# Side-chain swaps in a minibinder against ribosomal RNA small subunit methyltransferase E

The target is ribosomal RNA small subunit methyltransferase E from Bacillota.

Target sequence: MQRYMILNTQMDAQHVQMNEEDTFHMRKVMRMSKGDQVYVIDEDEQVYLCTLLDEKSGLLKIEQRCEEDHELDVHVRLIYGLPKLDKFEMVIQKATELGVEEIVPFLSARSLIRTDASRFSKKRVRYEKIIKEALEQSERTRRVRLHDPMTLKELQAFVFDHGLVAYEEDSRSHEHHHFADTLTQLKAGDWLNIVVGPEGGLEISEVNALTELGYVRCSLGKRILRSETAPLYMLSVIGFYRELKEEL

Starting binder sequence: MLRLILDNVATLLERVARSIRRYARQAEGSGLSRAEILRRAVARAMESPYYRQFLRYIAAARAEIERLRRQ

All structures and effects on binding here are computed predictions, not measurements.

## R56Y

Problem: The starting binder is the first reference. Which way does predicted binding move with R56Y?

Solution: It stays flat, and the swap is not kept. In binder helix 3, R56 forms a salt bridge with target D161 and a hydrogen bond to the target's F160 backbone. Tyrosine keeps only the packing against target V159, which suggests that those polar links are dispensable.

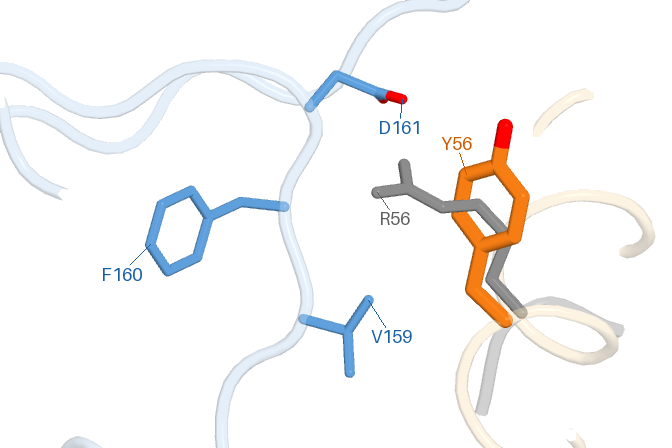
R56Y beside target V159, F160 and D161, with the old side chain gray, the new one orange and target residues blue. The close-ups each come from a single predicted structure, whose polar contacts are dashed; only those that persist from model to model count as bonds in the text.

## M1Y

Problem: Is M1Y predicted to strengthen the binder's hold on the target?

Solution: No, predicted binding weakens. M1, in the binder's opening loop, rests against target E154, Q156 and A157, whereas tyrosine packs against Q156 alone. Binder N8 and Y57 also lose contacts, so the rigid ring may unsettle the nearby interface in this design.

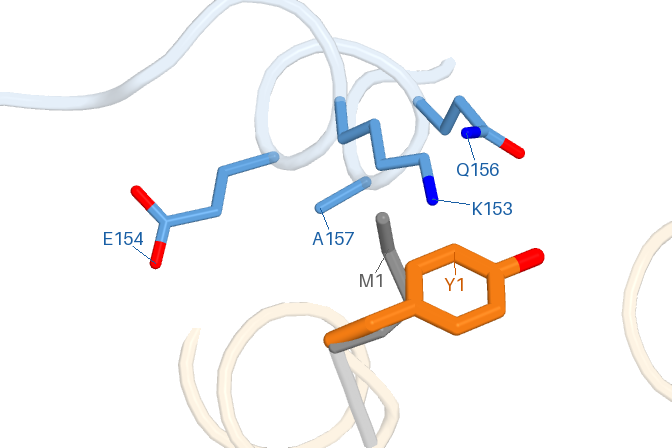
M1Y with target K153, E154, Q156 and A157.

## R25G

Problem: You need a binder at least as good as the reference. Does the R25G mutant clear that bar?

Solution: Yes, it is predicted to match the reference, though it does not replace it. Glycine in binder helix 1 gives up salt bridges to target D42 and D44 and a hydrogen bond to target Y48, and only grazes target R65. The contacts do not explain why this costs so little.

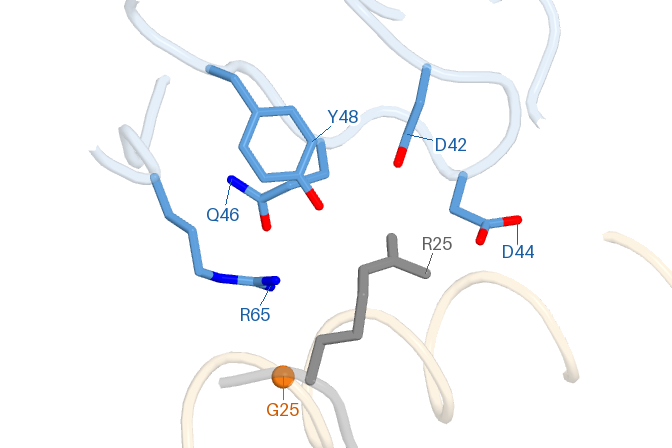
R25G with target D42, D44, Q46, Y48 and R65.

## R22L

Problem: In which direction does R22L push modelled binding?

Solution: Downward. R22, in binder helix 1, hydrogen-bonds to target Q46 and pairs with the charge of target E67. Leucine can do neither, a plausible cause, but the mutant's placement is too uncertain to read new contacts from.

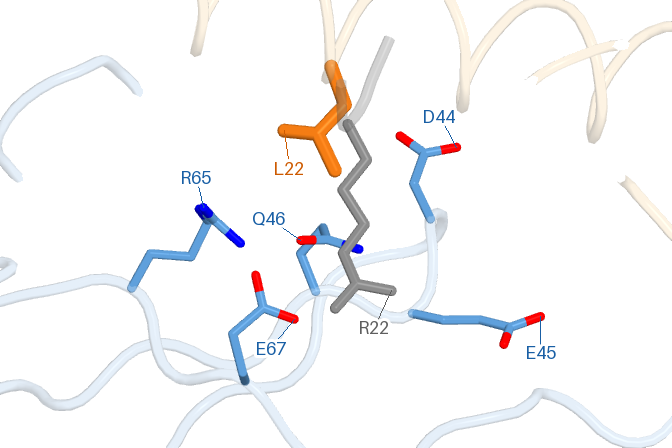
R22L with target D44, E45, Q46, R65 and E67.

## Y57K

Problem: Is the Y57K mutant expected to bind more tightly than the reference?

Solution: No, far less tightly. Y57, in binder helix 3, lies against target F158 and V159 and hydrogen-bonds to the target backbone at A157 and V159. The mutant cannot be placed reliably, but a charge probably suits this hydrophobic patch poorly.

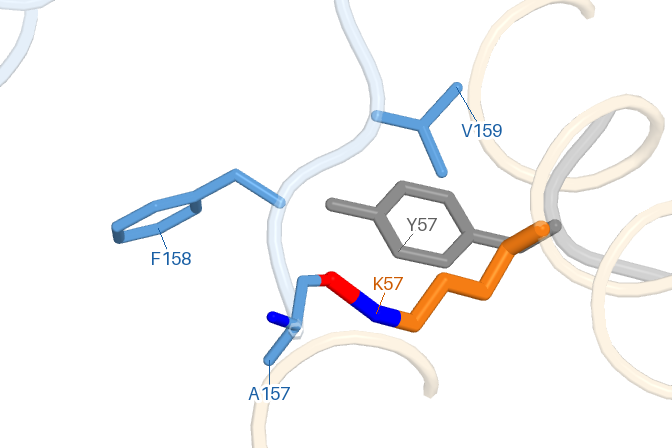
Y57K with target A157, F158 and V159.

## Y57V

Problem: Where does predicted binding go with Y57V?

Solution: Nowhere; it stays level, and the reference stands. Valine loses the backbone hydrogen bonds and the contact with target F158 but still touches target V159. Set beside lysine, this suggests that nonpolar packing matters more here than the tyrosine hydroxyl.

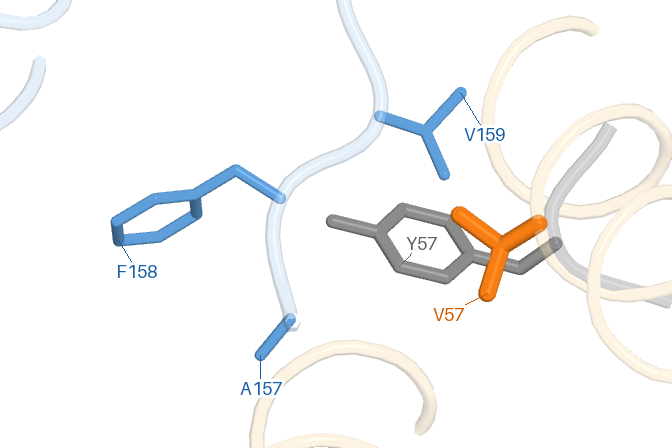
Y57V with target A157, F158 and V159.

## P49S

Problem: Does P49S strengthen the binder's computed grip?

Solution: Yes, by a large margin, and this mutant becomes the reference. P49, in binder helix 3, sits against target H75 and G189. Serine keeps the G189 contact and forms a hydrogen bond to H75. That bond may explain the gain, as may freeing the helix from proline's constraint. Contacts also shift in binder helix 1, where R22 now packs against target E45 and Q26 against target E67.

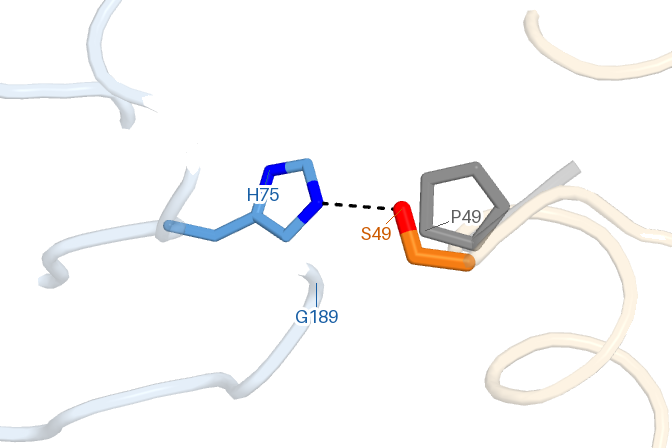
P49S with target H75 and G189.

## R18P

Problem: Does the R18P mutant at least equal the reference, which now carries S49?

Solution: No, it is predicted to fall far short. Binder R18 packs against target E43 and D44 and forms a salt bridge with E43; proline retains only the D44 contact. Binder R25 and Q26 lose contacts too. Proline lacks the backbone hydrogen-bond donor a helix needs, so it probably distorts helix 1.

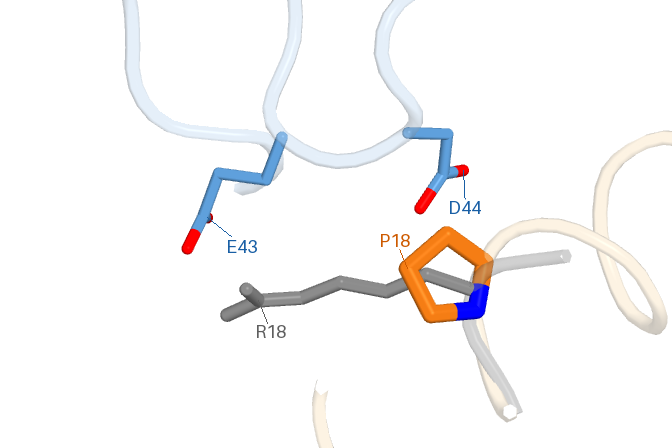
R18P with target E43 and D44.

## R15Y

Problem: Which way does R15Y push predicted binding?

Solution: Neither way; it stays put, and R15 is retained. This arginine in binder helix 1 forms salt bridges with target E45 and E101 and a hydrogen bond to the target's R143 backbone, but lies near positively charged target R142. Tyrosine merely brushes target R145. Relief from repulsion may offset the lost attractions.

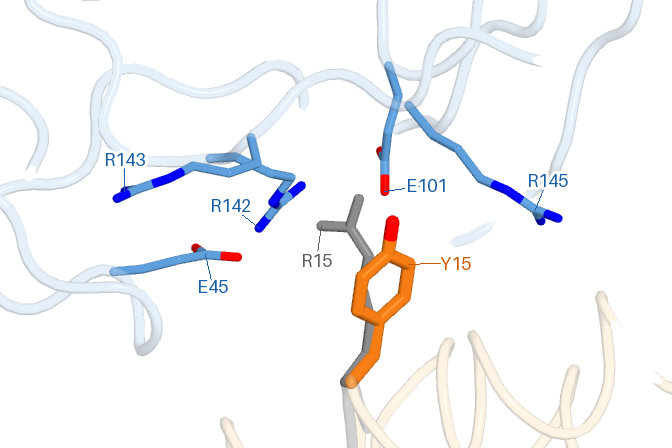
R15Y with target E45, E101, R142, R143 and R145.

## Q26K

Problem: Does the Q26K mutant bind more tightly than the reference in the prediction?

Solution: No, less tightly. Q26, in binder helix 1, packs against target E67 and hydrogen-bonds to it. Despite its complementary charge, lysine hardly reaches target E67 or R65, perhaps because R65 repels it.

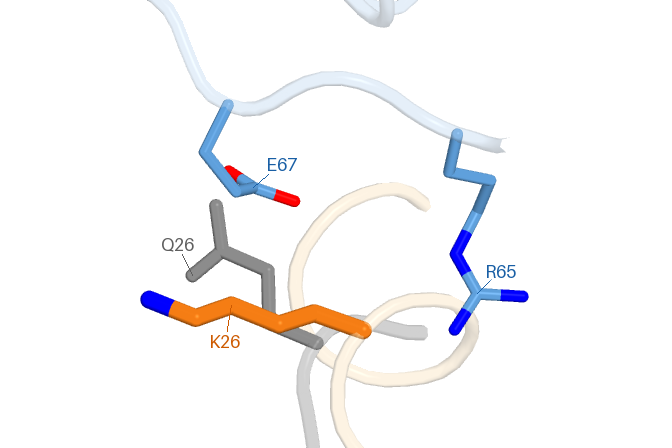
Q26K with target R65 and E67.

## M1Y alongside S49

Problem: Which way does modelled binding move with M1Y now that the reference carries S49?

Solution: It stays flat, and M1 remains. Tyrosine again loses target E154, but this time touches target A157 as well as Q156. That retained contact may be why the earlier penalty disappears: a swap's effect can depend on the rest of the binder.

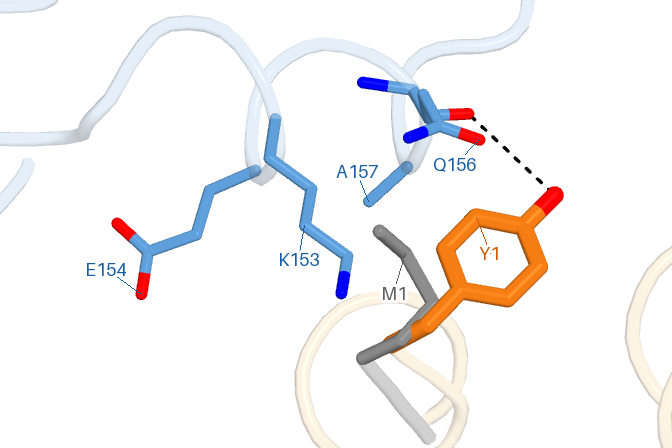
M1Y with target K153, E154, Q156 and A157.

## Q26N

Problem: Is Q26N expected to strengthen the binder's hold?

Solution: No, predicted binding gets weaker. Asparagine hydrogen-bonds to target Q46, R65 and E67, yet loses glutamine's packing against E67, while binder R18 stops packing against target E43. Lysine loses the E67 packing too, so that fit may matter more than extra hydrogen bonds.

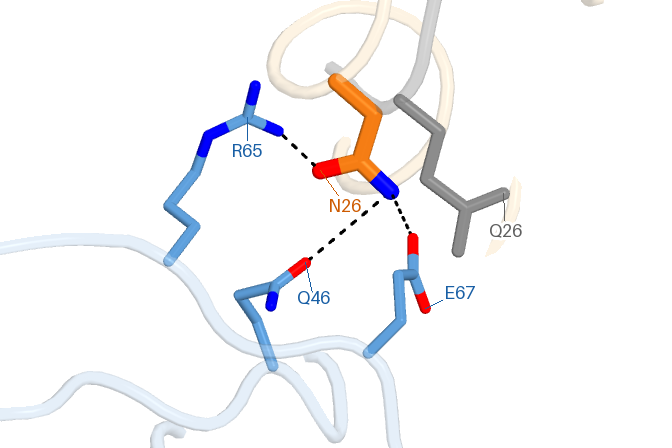
Q26N with target Q46, R65 and E67.

## D7Y

Problem: With the reference as the bar, does the D7Y mutant clear it?

Solution: No, its predicted binding falls short. At this position in binder helix 1, aspartate and tyrosine both only skim target R145, so direct contacts do not explain the drop. Losing a longer-range attraction to that arginine is one possibility.

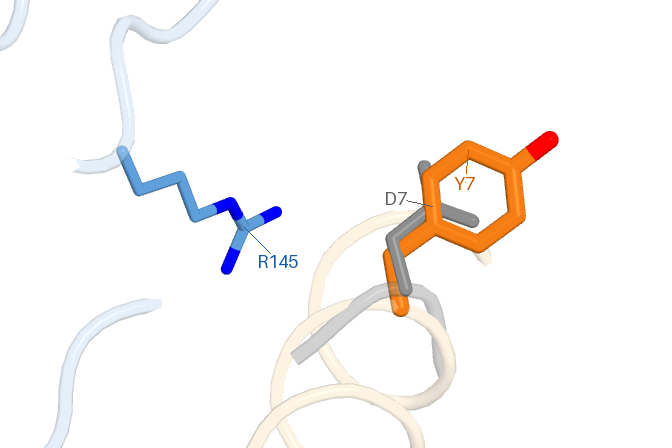
D7Y with target R145.

## R15G

Problem: In which direction does R15G push computed binding?

Solution: Downward. Glycine loses arginine's links to target E45, E101 and R143 and makes no lasting contact of its own, while binder Y50 stops packing against target E101. Since tyrosine is tolerated without those links, the likelier cause is lost bulk or glycine's tendency to loosen a helix.

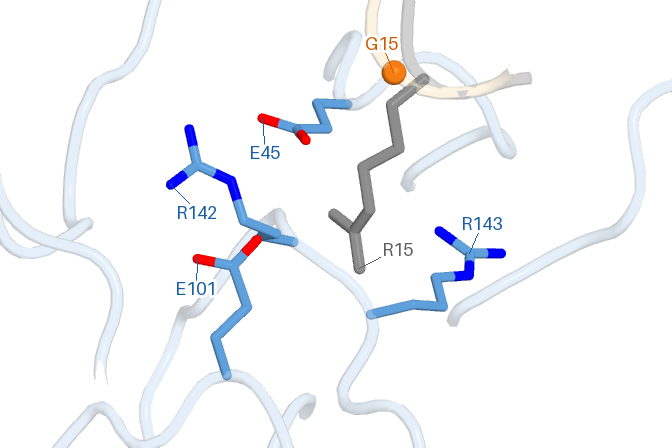
R15G with target E45, E101, R142 and R143.

## S19L

Problem: Is the S19L mutant predicted to bind more tightly than the reference?

Solution: Yes, more tightly, and it becomes the reference. Neither serine nor leucine at this position in binder helix 1 stays in contact with the target. Binder L12 now packs against target W191, but it also does so in the R15G mutant, so that alone is no explanation. Leucine favors helices and may steady the binder's fold.

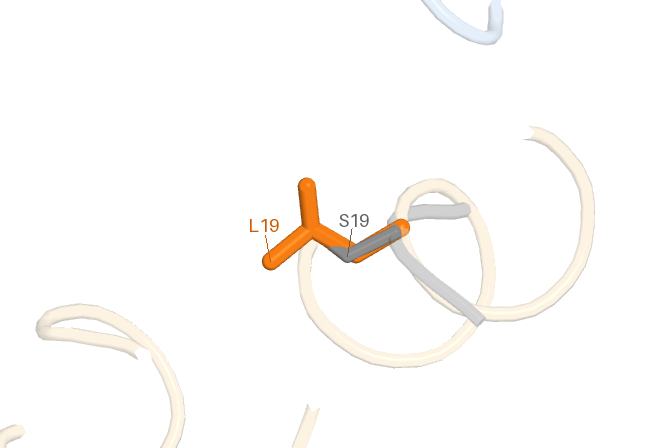
S19L, with no target residue near enough to be drawn.

## I5W

Problem: Which way does predicted binding move when I5W joins S49 and L19?

Solution: Downward, so I5 stays. In binder helix 1, isoleucine nestles against target A157, which tryptophan only grazes. Hydrogen bonds from binder T11 to target R145 and from binder Y57 to target R77 also vanish. Despite some new contacts elsewhere, the large ring appears to fit poorly.

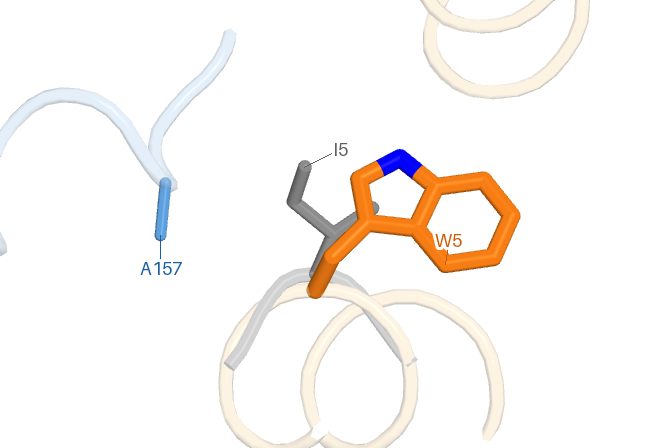
I5W with target A157.

## The final design and what the target wants

The best design carries P49S and S19L and is predicted to bind far better than the start, with a confidently modelled interface.

Final binder sequence: MLRLILDNVATLLERVARLIRRYARQAEGSGLSRAEILRRAVARAMESSYYRQFLRYIAAARAEIERLRRQ

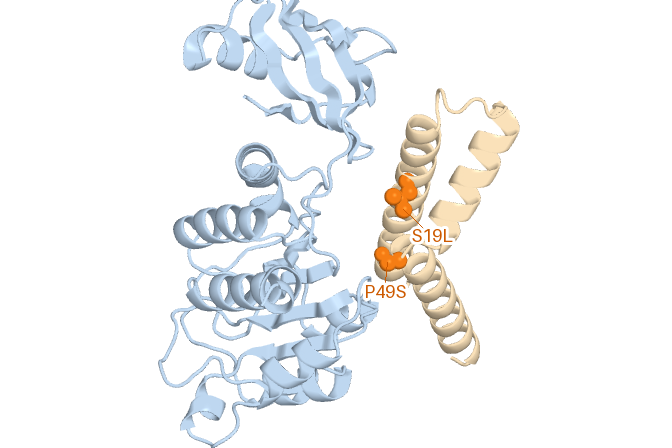
The final complex, with the target pale blue, the binder pale orange and the side chains changed by P49S and S19L as orange spheres.

In binder helix 3, the predictions favor serine at 49, hydrogen-bonded to target H75, and a side chain at 57 that can pack against target V159, whether tyrosine or valine. In binder helix 1, they favor R18 and R22 facing the target's acidic E43 to E45 stretch, Q26 against target E67, and compact, nonpolar I5 against target A157. They also prefer binder D7 and L19, though these make little or no target contact, and methionine is the safer choice at binder position 1.

The salt bridges of binder R15, R25 and R56 each appear dispensable, although position 15 seems to need a substantial side chain. Above all, the predictions argue against proline at binder position 18, within helix 1, and lysine at binder position 57, beside the target's hydrophobic patch.